Designing a minibinder against an actinomycete cupin

The surface this binder covers is a mostly hydrophobic patch of strands and loops, edged by a few charged side chains. It belongs to a quercetin dioxygenase-like cupin family protein from Actinomycetes, and the 92-residue binder started with two helices laid across it. All structures and outcomes here are model predictions, and none was tested experimentally.

Target: MAVVRATAEPVEMHGFRFTPLASPSRGTTTLAMWTVTAPPGASSPRHSMTEEEVLLVQRGRVVAHVGDASWELAAGDGVVVPPGEEFLLDNPFDEPADLLACTTAGMRARVGGAEITPPWAL

Starting binder: GEEEEEEEEEEEEEEDLKDLLKFLKDILRWLKYELRKKSDGGDEESEKIPEAFKRLVKEFLESVEKNGDEFKKNLNDEERELLEELKRFVNR

Structure prediction before any mutation:
């Protein structure tokens, strides 16, 4: 049993802010969850994940690029990114966006030849 | 044709390399921040480094070795020293 608190130190990376919520080092065995703040103009690296990831927009808007397709998502919308699918999260708008992310514990991000557990999912 | 297909593959490789180098540099920057925080603490927390953090450092170093020539070319002296510090960290 573990209590999730919204007081974890954020990780700043690629112009985004990631706040861990739940992960193996925070008491989970199966799931990992964090929040993402995407400032105006932020764009993530093109990457894939070893596990399925779900992102839900909590505030603002983003563009989710999944493979060759892209989707504008507003608050209440989300995207399911299959394992191995190339993904890029983009906020080309003039307001910040907040998202909730969930994936399988043990997920690794892949960028080119690198495969690394994101710090916010440790 | 073949020439256009080869040009597209070369452009994708260049973009993939740029993404890879930026990704590794962003991780290195975060690792620098985390190591400084633990070192500056000087208390029990700085002496009890989580296994999860050590695993991440190990994953990072493995990725650097796999892709090392291009990434290492883009490091300054401080970043090279940090890389050596990380190697020492995972071996203790």
């Amino acid at each position: 049993m573990a209590v999730v608190r919204a007081t974890a130190e954020p990780v700043e990376m690629h112009g985004f802010r990631f706040t861990p919520l739940a992960s193996p080092s925070r008491g989970t065995t199966t799931l990992a969850m964090w929040t993402v703040t995407a400032p105006p103009g932020a764009s993530s690296p093109r990457h894939s994940m070893t596990e399925e990831e779900v992102l839900l927009v909590q505030r603002g808007r983003v563009v989710a690029h999944v493979g060759d397709a892209s989707w504008e998502l507003a608050a209440g919308d989300g995207v399911v990114v299959p394992p191995g699918e190339e993904f890029l999260l983009d906020n080309p708008f003039d307001e910040p966006a907040d998202l909730l992310a969930c994936t399988t514990a043990g997920m690794r991000a892949r960028v080119g030849g690198a495969e690394i557990t994101p710090p916010w999912a440790l | 044709g073949e020439e256009e297909e080869e040009e597209e593959e070369e452009e994708e490789e260049e973009e993939d390399l740029k993404d890879l180098l930026k990704f590794l540099k962003d991780i290195l920057r975060w690792l620098k921040y985390e190591l400084r925080k633990k070192s500056d603490g000087g208390d029990e927390e700085s002496e009890k480094i989580p296994e999860a953090f050590k695993r991440l450092v190990k994953e990072f170093l493995e990725s650097v070795e796999k892709n090392g020539d291009e990434f290492k070319k883009n490091l300054n002296d401080e970043e090279r020293e940090l890389l050596e510090e990380l190697k020492r960290f995972v071996n203790r």

Each design added mutations to the baseline, meaning the best binder up to that point.

1. Benchmarked against the baseline, F53L/R55K/F60H ranked far lower for predicted binding. On helix 2, F60 had rested on target I116 and R55 had hydrogen-bonded to target T117, while F53 had no steady contact. Polar histidine may suit I116 poorly, but no reliable complex emerged to show that.

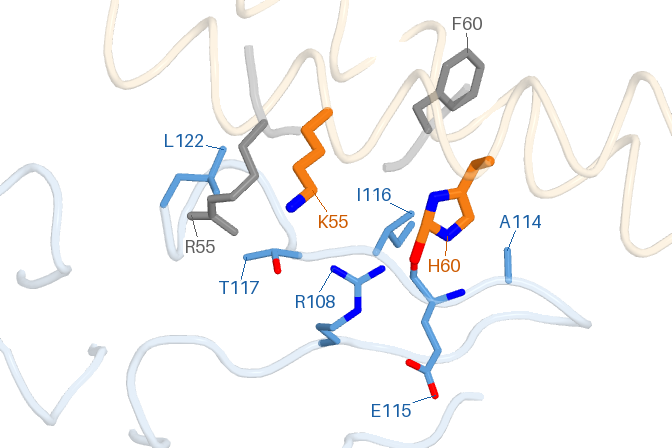
F60H and R55K with target E115, I116 and T117; old side chains are gray, new ones orange and target residues blue. Here and below, any dashes link polar atoms that lie close in one sampled model; only those that persist from model to model count as bonds in the text.

2. With F23Y/R55M/L56P, predicted affinity fell sharply. The binder shifted, and its residue 23 on helix 1 kept target V111 but traded A114 and I116 for A109, P118 and W120. M55 lost the hydrogen bond, and P56 lost target I116 and P119. Proline may also have distorted helix 2.

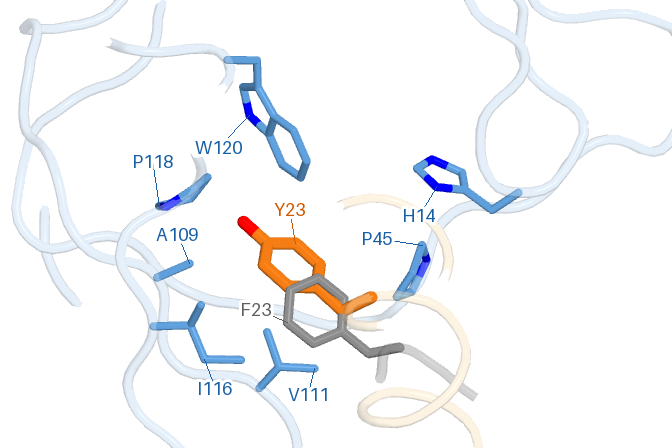
F23Y with target A109, V111, I116, P118 and W120.

3. F23L/R55S/E59R produced much looser predicted binding than the baseline. No dependable pose was found. The mutations removed the ring covering target V111, A114 and I116 and replaced both side chains that had hydrogen-bonded to target T117, so either loss could have mattered.

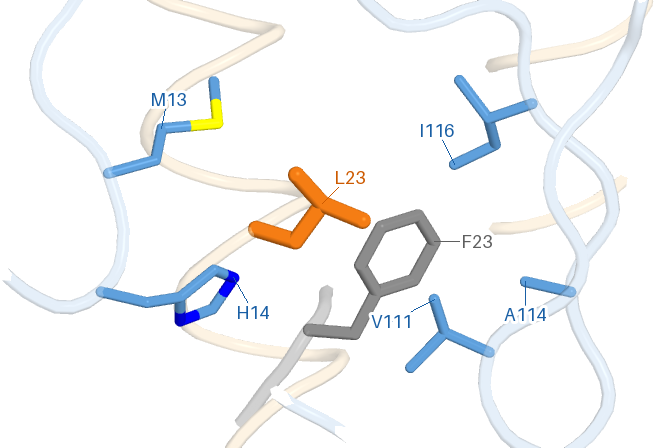
F23L with target V111, A114 and I116.

4. With L24H/L56I/F60Y, the binder likely ranked far below the baseline. The model could not place it confidently. All three original residues had lain against or near target I116, so added polarity and a beta-branched isoleucine may have spoiled a snug hydrophobic fit.

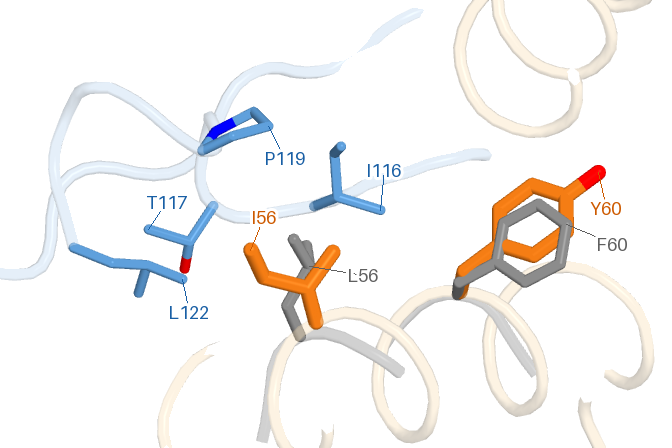
L56I and F60Y with target I116, P119 and L122.

5. Against the baseline, L20Y/I27M/K66E was predicted to make a poorer binder. Y20 spread from target A114 across V111, G112 and G113, but M27 let go of target I116, and E66 lost a faint contact with target G113. Wider coverage of the loop may not have made up for thinner central packing.

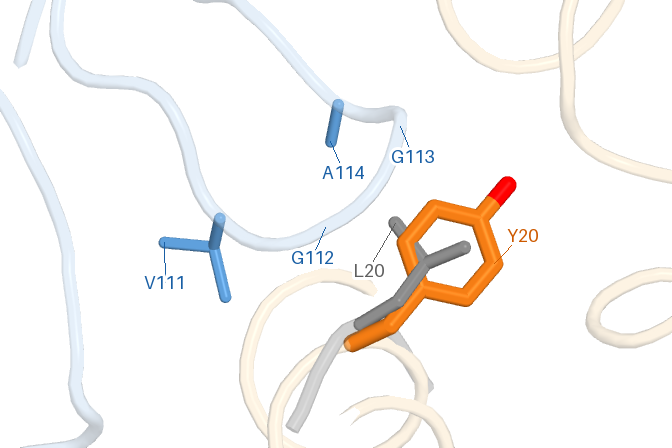
L20Y with target V111, G112, G113 and A114.

6. The I27L/K37L/R55H variant may well bind far less tightly than the baseline, the model suggested. L27 kept target I116 but lost M13 and P119. L37 could not form the salt bridge to target E9, and H55 dropped the bond to target T117. Hydrophobic and polar contacts thus suffered together.

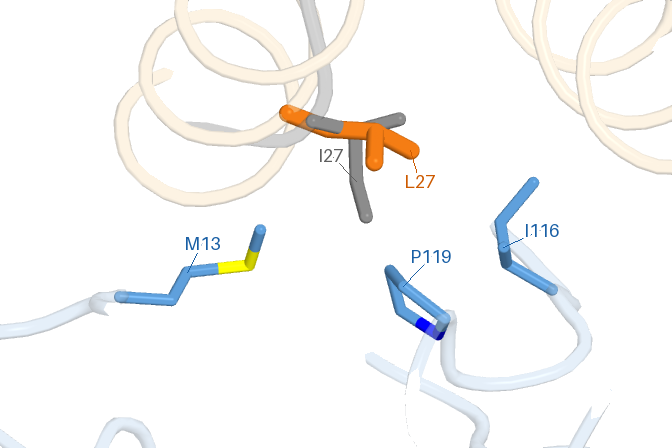
I27L with target M13, I116 and P119.

7. L20M/Y33P/S63A ranked far below the baseline for predicted binding. No reliable pose remained. L20 had touched target A114, and the other two mutations removed hydroxyls from residues bonded to target E9 and the E115 backbone. A proline inside helix 1 was a plausible culprit, though it was never tried alone.

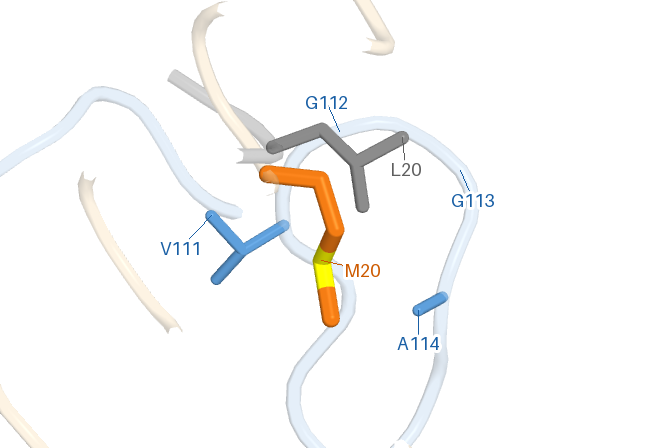
L20M with target V111, G112, G113 and A114.

8. With E12R/L56Y/E59Q, predicted affinity increased, and this became the baseline. Y56 kept target I116 and L122, gave up P119, and added packing and a backbone hydrogen bond at T117. Q59 retained glutamate's bonds to that threonine without the charge, while R12 only grazed target R46. Tyrosine's mix of ring and hydroxyl plausibly helped, but its contribution was not isolated.

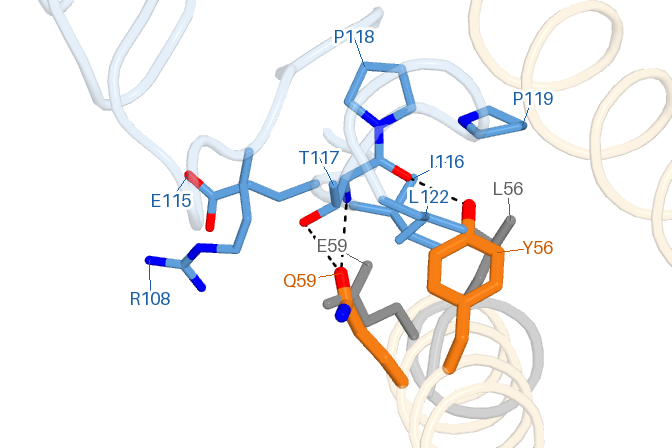
L56Y and E59Q with target I116, T117, P119 and L122.

9. R12V/F23Y/N67E produced much looser predicted binding than the new baseline. There was no trustworthy complex. R12 and N67 had made only glancing contacts, whereas F23 had sat on target V111 and I116. As in design 2, an added hydroxyl may have been unwelcome there.

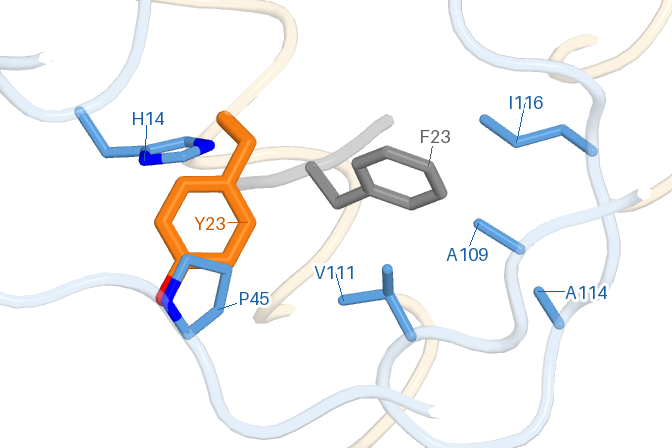
F23Y with target V111, A114 and I116.

10. D19T/K22Y/W30L likely put the binder far below the baseline. Its placement became uncertain. D19 had touched target P45 and K22 had brushed target H14, while W30 had spanned target V11, P119 and L122. Leucine was probably too small to replace that indole.

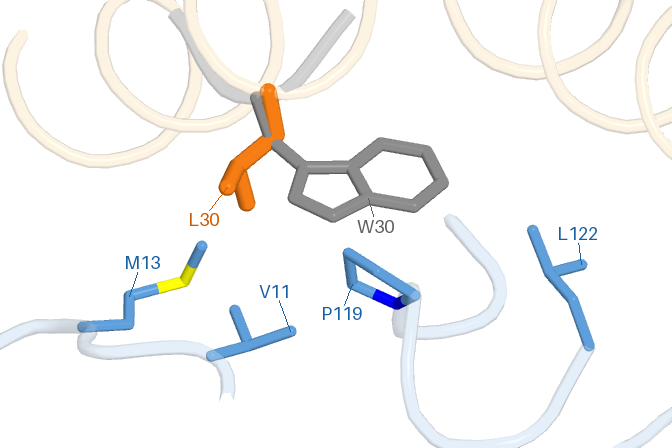
W30L with target V11, P119 and L122.

11. D19L/Y56L/N67I was predicted to leave a much poorer binder. L19 lost target P45, and I67 made no steady contact. L56 regained target P119 but surrendered the T117 backbone bond, which fits a useful role for tyrosine without proving it.

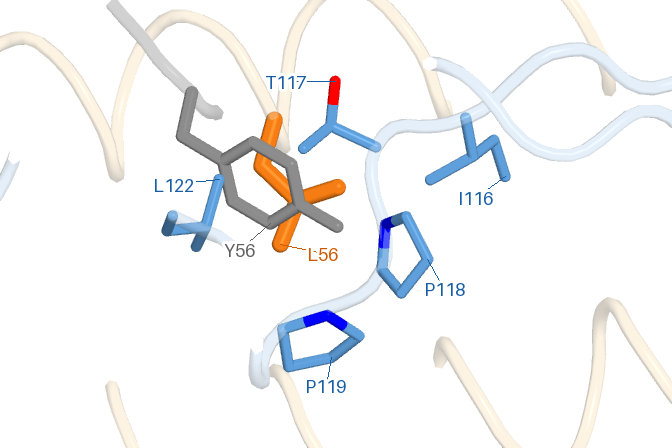
Y56L with target I116, T117, P119 and L122.

12. By prediction, L20M/A52R/N67Q may well bind more tightly, and it became the baseline. M20 narrowed its contacts to target G112, and R52 reached target S25, where alanine had touched nothing steadily. Q67 hydrogen-bonded to the target's G113 backbone and packed against A114, perhaps because it reaches farther than asparagine. L20M had also appeared in design 7, so its own effect stayed unclear.

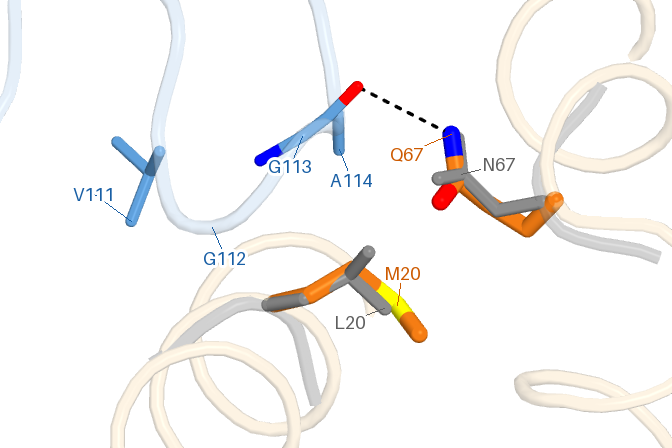
L20M and N67Q with target G112, G113 and A114.

13. Benchmarked against the baseline, E6A/E8G/E15Q ranked about equally for predicted binding. It was not carried forward. Of these early helix 1 glutamates, only E15 had even brushed the target, at R46, so little was lost when Q15 fell out of contact.

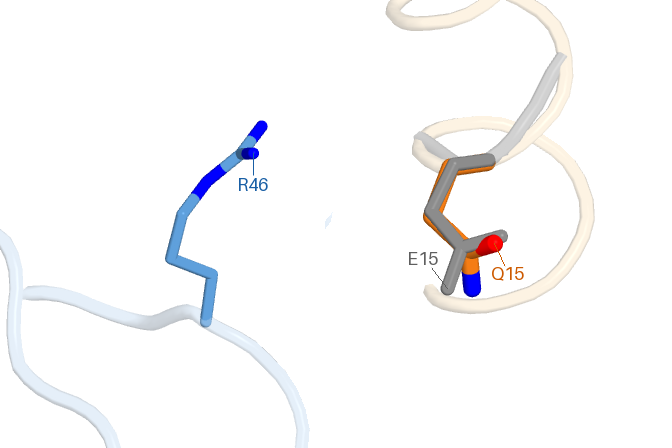
E15Q with target R46.

14. With R12Y/M20Q/Q67I, predicted affinity dropped steeply. Y12 lost contact with target R46, although that also removed a like-charge pairing. Q20 touched more of the target's glycine loop than methionine had. I67 lost both the G113 bond and the A114 packing, suggesting that this site suits an amide better.

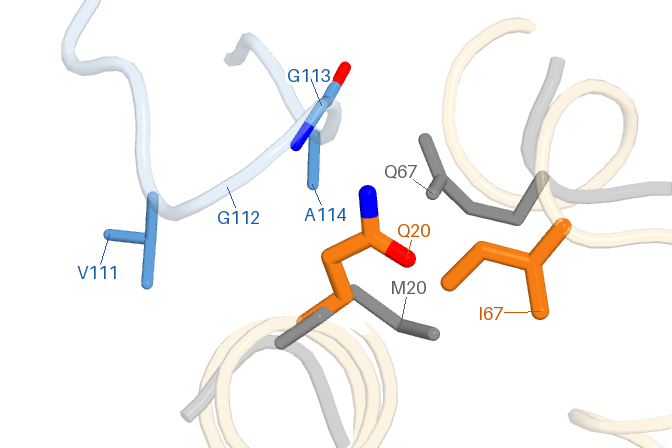
M20Q and Q67I with target G112, G113 and A114.

15. E2N/E3G/E14L produced looser predicted binding than the baseline. None of these binder positions held a steady contact before or after. Farther along, I27 traded target I116 for M13, and S63 lost its bond to target E115. The contacts did not explain how such distant mutations caused this.

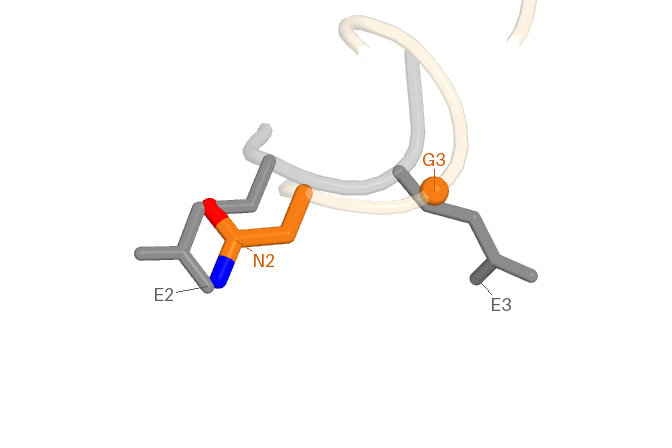
E2N and E3G, with no target residue close enough to draw.

16. With D16S/Y33S/Q59L, the binder likely ranked below the baseline. S16 lost the salt bridge to target R46, S33 no longer reached target E9, and L59 could not hydrogen-bond to target T117. Any of these polar losses could have contributed.

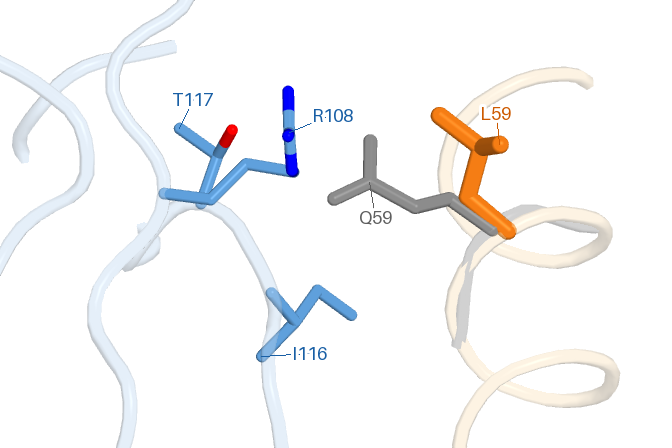
Q59L with target I116 and T117.

The best overall was design 12, which carried E12R/L20M/A52R/L56Y/E59Q/N67Q. It had a confidently modelled interface and ranked far above the starting binder for predicted binding.

Final binder: GEEEEEEEEEEREEEDLKDMLKFLKDILRWLKYELRKKSDGGDEESEKIPERFKRYVKQFLESVEKQGDEFKKNLNDEERELLEELKRFVNR

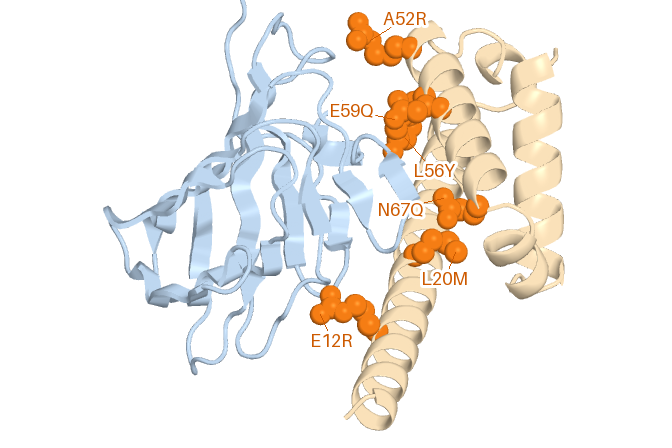
The final complex, with the target pale blue, the binder pale orange and side chains that differ from the start as orange spheres.

Because mutations always came in groups, the preferences at single positions are inferences. The predictions favor a hydrophobic center, with binder F23, I27 and F60 around target I116 and the large W30 ring over target V11, P119 and L122.

Around that center, they favor side chains that hydrogen-bond to exposed target backbone: binder Y56 and Q59 to T117, S63 to E115, and Q67 to G113. At the edges, they favor an acid at binder position 16 facing target R46, and binder Y33 and K37 facing target E9.

They argue against prolines within the helices, smaller or more polar residues in the center, and aliphatic replacements for the hydrogen-bonding side chains.